# Helix by helix: what a 78-residue minibinder needs against a cyanobacterial kinase

The target is a kinase from Chroococcales, possibly one domain of a longer protein. Kinases move phosphate groups from a donor such as ATP onto other molecules.

Target sequence: MSLICHILIGCPSSGKSTVAEEITKLYPNCRIVSTDKIREKLFGDEDIQEDWELIEAEVLSQIQNHLEAGKSIIYDATNAKRHWRMDFLQELQQYKNVQWIGWYLKTPLEICQQWNKNRKRQVPDTVIEELYNSLAEFPPIAAEGFAAVYEIPYRQGKLDITKISLKTIKA

Starting binder sequence: SLFIKALAITVYAIFNLLMHAELSDKQIEIIIGVLEFLIEEVKDSKDEEIIQYKDLAKDYLKRAKEKLEEQKANNKQQ

The two are predicted to dock like this:
Amino acid sequence: MSLICHILIGCPSSGKSTVAEEITKLYPNCRIVSTDKIREKLFGDEDIQEDWELIEAEVLSQIQNHLEAGKSIIYDATNAKRHWRMDFLQELQQYKNVQWIGWYLKTPLEICQQWNKNRKRQVPDTVIEELYNSLAEFPPIAAEGFAAVYEIPYRQGKLDITKISLKTIKA
Amino acid sequence: SLFIKALAITVYAIFNLLMHAELSDKQIEIIIGVLEFLIEEVKDSKDEEIIQYKDLAKDYLKRAKEKLEEQKANNKQQ
């Protein structure tokens, strides 16, 4: 049985969690794997060693467990650099029954920075700009290893999530 | 098609070399030549899949040229 999995692509505070929740409403077999939630779960009283290595290992473990249980994945991370996206997809190539959809959130930079100011844990504006610029220069395209890449436009003060239900998945 | 498959394999191999391998100046120059050849061979294609691999090849050509420039500059420093 083929599984359709999803990667969210957007700078910090671009609305990725909102899109992830909408996808689960449309596809209840999906399970969200969130780097923010994993980071929150793994942090104790102190940081240890290389935080990303620990986060990545837990991300891959959760993905593997869900796929082996026949569950689809929604990967909730910035995925803002092309080589991050391509490395991730290549790492999971052994799952031949899995296809990946990329969701590119088109939230403008100034809106991401504005929304970031409302968060409990904020990201520096310069980091948001760096990741936004990486997406602008190297936007996600299907040839990176996705079955399809869809854009979620920002319109009238919010992400236009109505487009999620209008997409068809190629066979 | 066999050509699209070969194109994809080549572009992905070059991506992995540029991102994850230590390359000599000569090896980077060979990669640049391969990328320029591939881009020229498909320059007029209207196939959506080929166009996307061309876009990746152009990205990696830029990265390869930047990498070569940086590497040559470091070799001139003492």

All structures and binding outcomes here come from a prediction model; nothing has been measured in a lab.

## The site

The binder uses two of its helices, 1 and 3, to cover two neighbouring pieces of the target. One piece is a target helix presenting Arg82, His83, Met86, Asp87 and Gln90. The other is the stretch from Phe138 to Gly145, with Ile141, Ala142, Ala143 and Glu144 in between. The surface is mixed: greasy at Met86, Ile141 and Phe138, charged at Arg82, Asp87 and Glu144, with exposed backbone around 142–145.

In the starting design, binder helix 1 places Tyr12, Phe15, Asn16, Met19 and His20 near the target helix. Binder helix 3 places Gln52, Tyr53, Leu56 and Asp59 over the second stretch, with Tyr60 reaching the target's Met86.

## Helix 1 against the target helix

Round 1 makes one replacement in the middle of binder helix 1, Phe15→Tyr. It is predicted to be strongly advantageous, and becomes the parent sequence. Phe15 rests against the target's His83 and Met86. Tyr15 keeps both contacts, adds Gln90, and forms hydrogen bonds to the backbone of His83 and to Asp87. The likely reason is that tyrosine keeps the aromatic ring while its hydroxyl gives this polar edge of the target a partner.

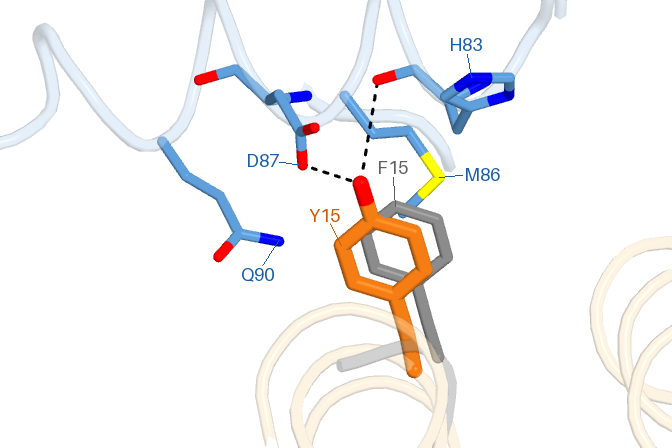
Close-up of Phe15→Tyr with the target's His83, Met86, Asp87 and Gln90; the old side chain is gray, the new one orange and the target's residues blue. Here and below, any dashes link polar atoms that lie close in one sampled model; a bond that most other predictions lack is treated as absent in the text.

## From helix 1 across to helix 3

Round 2 combines four replacements in the binder: Tyr12→Phe on helix 1, Asp47→Asn in a loop, and Asp55→Ile and Glu66→Lys on helix 3. The set is superior by the score, and all four are carried into the parent sequence. Phe12 still touches the target's Met86 but gives up the hydrogen bonds Tyr12 made to the backbone of Ala143, Glu144 and Gly145. At position 55, a glancing aspartate becomes an isoleucine seated against Ile141. Positions 47 and 66 have no steady target contact before or after. The new greasy contact at Ile141 is a plausible source of the gain, but the four changes arrive together and none can be credited alone.

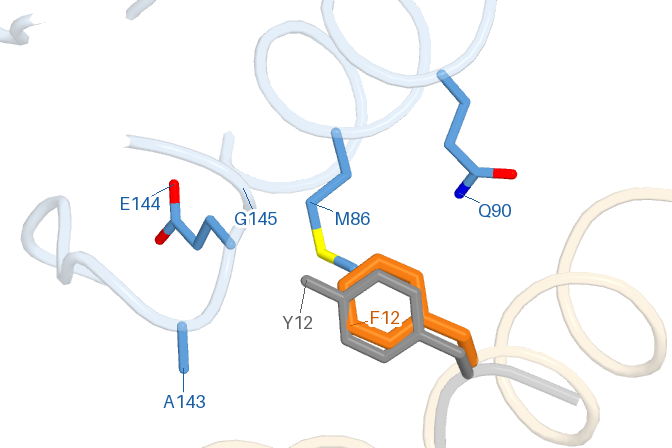
Close-up of Tyr12→Phe with the target's Met86, Gln90, Ala143, Glu144 and Gly145.

Round 3 tries Tyr60→Val, on binder helix 3. This version is expected to be a weaker binder, so the parent sequence stays. Tyr60 lies against the target's Met86, and Val60 reaches nothing steadily. Leu56 picks up Met86 instead, but His20 on helix 1 loses its hydrogen bond to Asp87. That lost polar contact may be part of the cost, though the contacts do not settle it.

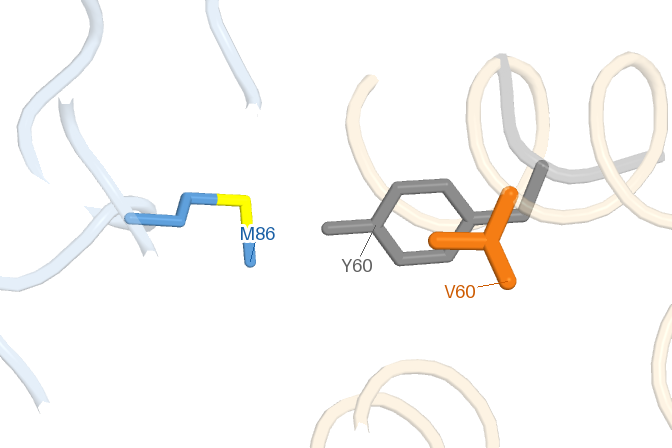
Close-up of Tyr60→Val with the target's Met86.

## Helix 3 over the 138–145 stretch

Round 4 replaces a polar side chain at the start of this contact surface, Gln52→Val. The predicted effect is strongly negative, and the parent sequence is kept. Gln52 lies against the target's Ile141 and its side chain hydrogen-bonds to the backbone of Ala142 and Ala143. With Val52 the model gives no placement reliable enough to read contacts from. Valine cannot make side-chain hydrogen bonds, which probably leaves those backbone groups unsatisfied.

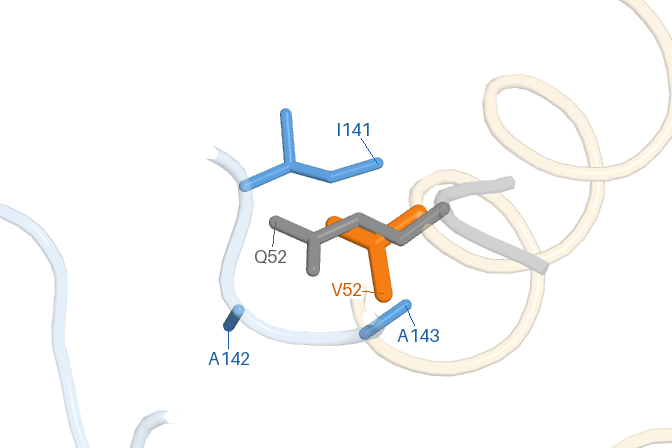
Close-up of Gln52→Val with the target's Ile141, Ala142 and Ala143.

Round 5 moves further along helix 3 with Glu69→Lys, which reverses a charge. It is predicted to be harmless, with no real change either way, and it is not carried forward. Neither side chain has a steady contact with the target, which fits the flat result.

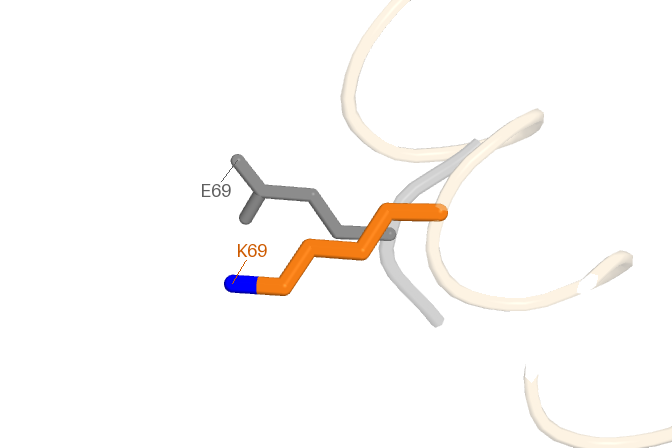
Close-up of Glu69→Lys, where no target residue is close enough to be drawn.

Round 6 swaps one positive side chain for another, Arg63→Lys. The replacement is predicted to be tolerated, scoring about level with the parent sequence, which remains in place. Arg63 only grazes the target's Arg82 and Phe138, and Lys63 only grazes Phe138. With the charge kept and so little contact at stake, a small effect is reasonable.

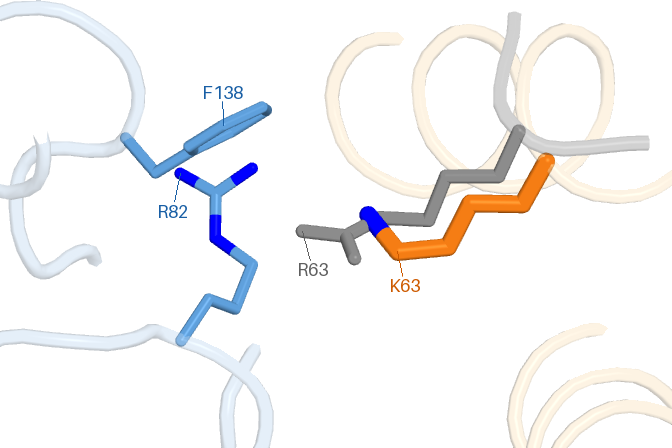
Close-up of Arg63→Lys with the target's Arg82 and Phe138.

Round 7 returns to one of the positions changed in round 2, with Ile55→Arg. It is predicted to be severely damaging, and the parent sequence stands. Ile55 sits against the target's Ile141, whereas the arginine version has no dependable predicted pose. A charged side chain is probably a poor match for a greasy neighbour such as Ile141.

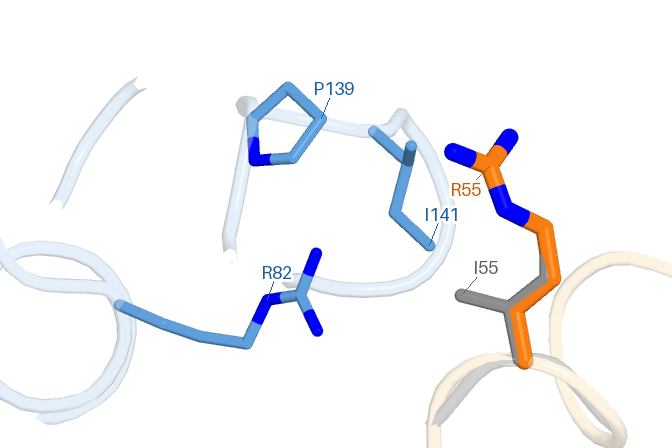
Close-up of Ile55→Arg with the target's Arg82, Pro139 and Ile141.

## Polar positions on both helices

Round 8 joins four replacements: Asn16→Leu and His20→Lys on binder helix 1, with Asp59→Glu and Arg63→Trp on helix 3. The combination is inferior by the score and is not adopted. Asn16 loses its hydrogen bond to the target's Gln90, and His20 loses its own to Asp87. Glu59 keeps what Asp59 had, a salt bridge with Arg82 and contact with Phe138, while Trp63 touches nothing steadily. Elsewhere, Phe12 trades Met86 for Gln90, Tyr15 drops its hydrogen bond to the His83 backbone, and Ile55 comes away from Ile141. The loss of polar partners on helix 1 probably contributes, but the blame cannot be divided among the four.

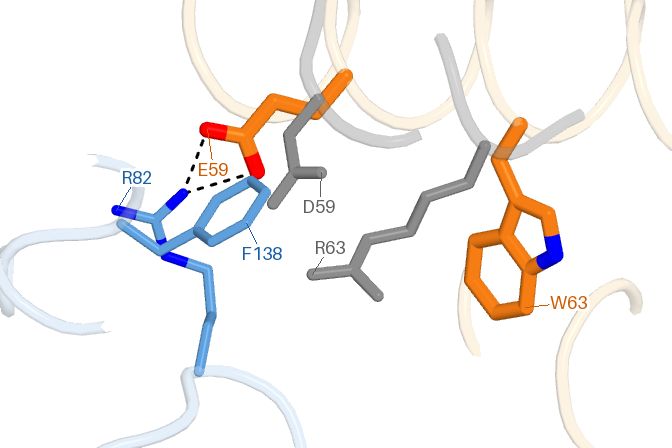
Close-up of Asp59→Glu and Arg63→Trp with the target's Arg82 and Phe138.

## The centre of helix 3

Round 9 enlarges a central side chain, Leu56→Phe. It is expected to be a much weaker binder, and the parent sequence holds. Leu56 touches the target's Arg82, Ile141 and Ala143 at once. The phenylalanine version yields no pose worth interpreting. Since both side chains are greasy, the bulkier ring is the likelier problem.

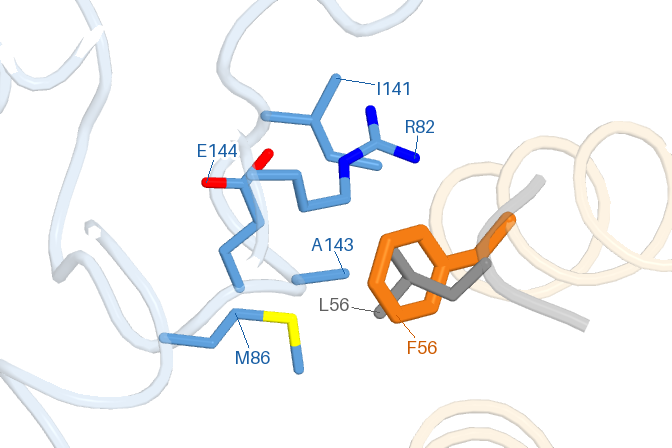
Close-up of Leu56→Phe with the target's Arg82, Met86, Ile141, Ala143 and Glu144.

Round 10 tests a larger aromatic next to the target's Ala143, Tyr53→Trp. It is predicted to be harmful, and it is dropped. Tyr53 rests on Ala143 and Trp53 does the same, so the listed contacts do not explain the decline. Tryptophan's extra bulk may fit less comfortably, but that is only a guess.

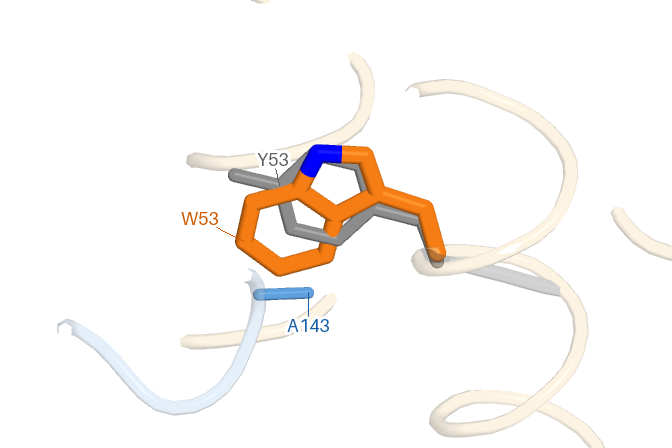
Close-up of Tyr53→Trp with the target's Ala143.

Round 11 goes back to position 56 and shrinks the side chain, Leu56→Ala. The predicted effect is negative and large, so the parent sequence is unchanged. Leucine's contacts with the target's Arg82, Ile141 and Ala143 have no trustworthy counterpart in the alanine model. Alanine is probably too small to fill the space, which together with round 9 suggests that leucine's size suits this spot.

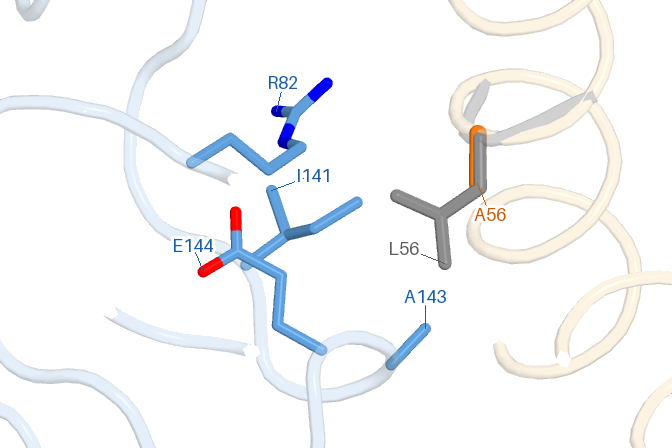
Close-up of Leu56→Ala, with the variant laid onto the earlier design's pose, and the target's Arg82, Ile141, Ala143 and Glu144.

Round 12 revisits position 60 with Tyr60→Leu. This one is predicted to be advantageous, and it joins the parent sequence. Like valine in round 3, Leu60 has no steady contact with the target, and Leu56 again gains Met86. This time His20 keeps its hydrogen bond to Asp87, and Phe12 adds contact with Gln90. Losing tyrosine's touch on Met86 is therefore not harmful in itself. Leucine may help by letting its neighbours settle better, but the contacts do not prove it.

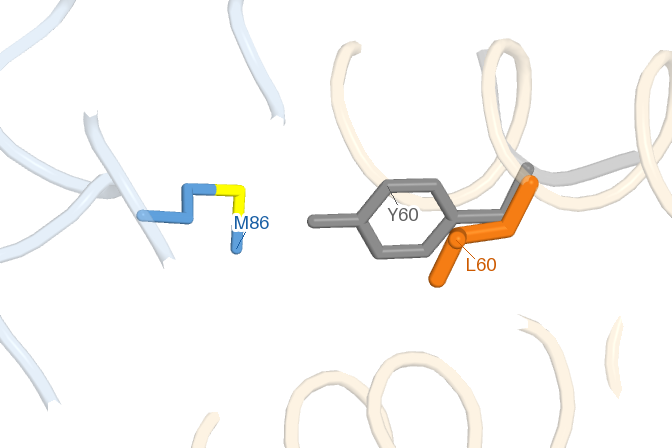
Close-up of Tyr60→Leu with the target's Met86.

## Both helices at the core of the interface

Round 13 changes four contact positions in the binder: Phe12→Pro on helix 1, and Tyr53→Thr, Ile55→Leu and Leu56→Asn on helix 3. The set is predicted to be severely damaging, and the parent sequence remains. Before the change, Phe12 meets the target's Met86, Gln90 and Glu144, Tyr53 meets Ala143, Ile55 meets Ile141, and Leu56 spans Arg82, Met86, Ile141, Ala143 and Glu144. Afterwards no contact can be read with confidence. Proline commonly disrupts helices and asparagine puts polarity where leucine was, so both are suspects, but neither is isolated.

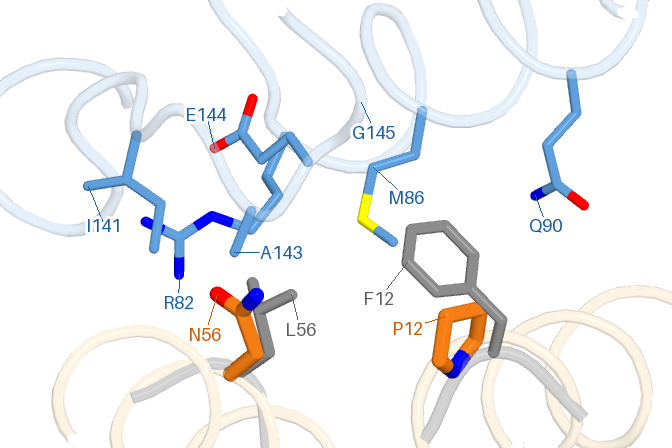
Close-up of Leu56→Asn and Phe12→Pro, with the variant laid onto the earlier design's pose, and the target's Arg82, Met86, Gln90, Ile141, Ala143, Glu144 and Gly145.

## Helix 2 and other positions off the contact surface

Round 14 places a negative charge on binder helix 2, Gln27→Glu. By the score it is level with the parent sequence, which is retained. Position 27 has no steady target contact in either form, so there is little for the new charge to act on.

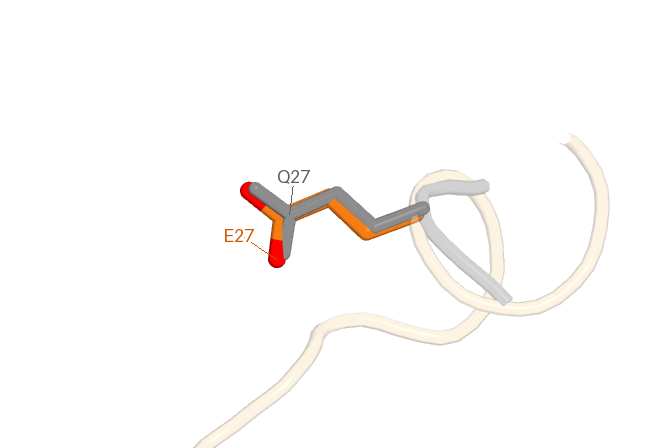
Close-up of Gln27→Glu, where no target residue is close enough to be drawn.

Round 15 reverses the charge next door, Lys26→Glu. The replacement is predicted to be neutral and is left out. This side chain also has no steady partner on the target, before or after.

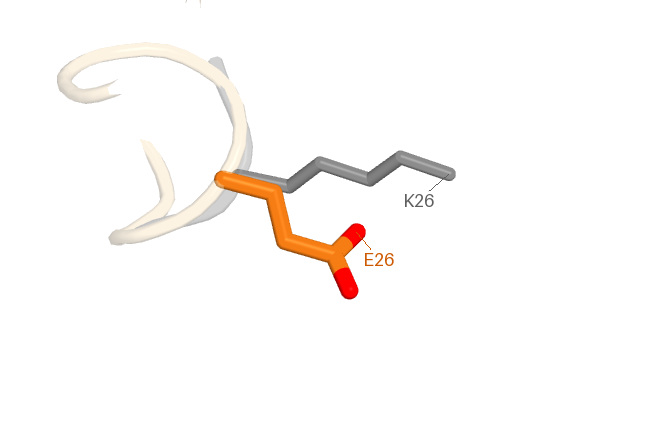
Close-up of Lys26→Glu, where no target residue is close enough to be drawn.

Round 16 turns to helix 1 with Ala13→Lys. It is predicted to be tolerated, without a meaningful gain, and the parent sequence stays. Although Tyr15 and Phe12 are close by in sequence, position 13 itself makes no steady target contact, so a long charged side chain appears to cost nothing here.

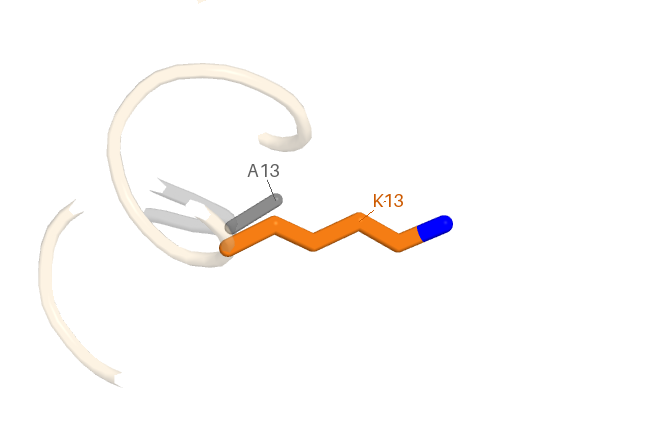
Close-up of Ala13→Lys, where no target residue is close enough to be drawn.

Round 17 shortens a side chain near the end of helix 3, Gln77→Asn. Its predicted effect is negligible, and it is not carried forward. Both residues are polar and neither steadily touches the target.

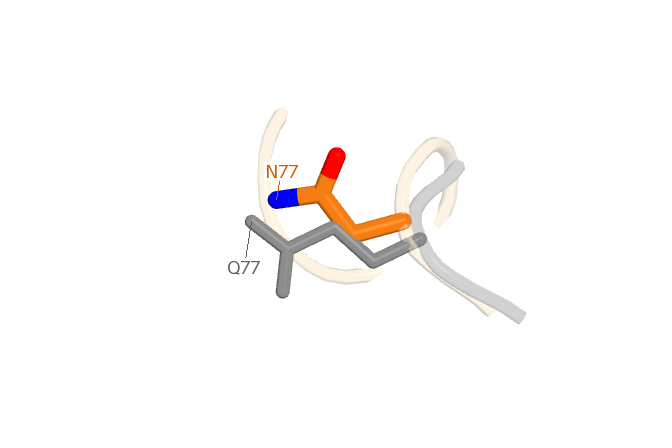
Close-up of Gln77→Asn, where no target residue is close enough to be drawn.

## The design that comes out on top

The best design is the parent sequence as it has stood since round 12. It differs from the start by Tyr12→Phe, Phe15→Tyr, Asp47→Asn, Asp55→Ile, Tyr60→Leu and Glu66→Lys, and it is predicted to be a far stronger binder than the starting design.

Final binder sequence: SLFIKALAITVFAIYNLLMHAELSDKQIEIIIGVLEFLIEEVKDSKNEEIIQYKILAKDLLKRAKKKLEEQKANNKQQ

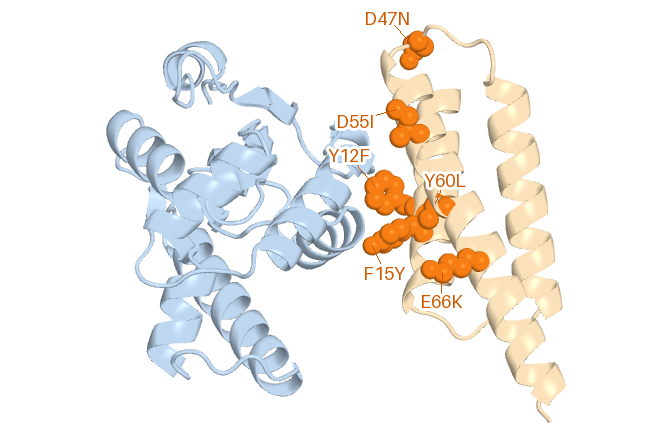
The whole final complex, with the target pale blue, the binder pale orange and the side chains that differ from the start shown as orange spheres.

## What this target wants from a binder

The predictions favor a greasy centre on helix 3. Position 56 wants leucine: phenylalanine and alanine each fail badly alone. Position 55 favors isoleucine facing the target's Ile141, and arginine is strongly disfavored; leucine there was tried only within a failing set.

Around that centre, the predictions favor side chains that can hydrogen-bond. Tyr15 serves His83 and Asp87, and Gln52 serves the backbone of Ala142 and Ala143, where valine fails. Asn16 and His20 look worth keeping for Gln90 and Asp87, though they were changed only in company. An acid at position 59 pairs with Arg82; glutamate preserves that pairing, but its own effect is unknown.

Tyrosine is preferred to tryptophan at position 53. Phenylalanine at position 12 belongs to a successful set, without separate proof. At position 60 leucine beats tyrosine and valine falls short, even though neither replacement steadily touches the target.

Positions 13, 26, 27, 69 and 77 lie off the contact surface, and the single changes tried there make no real difference. The predictions favor spending effort on the contact positions, and avoiding charge against Ile141, or a wrongly sized side chain at position 56.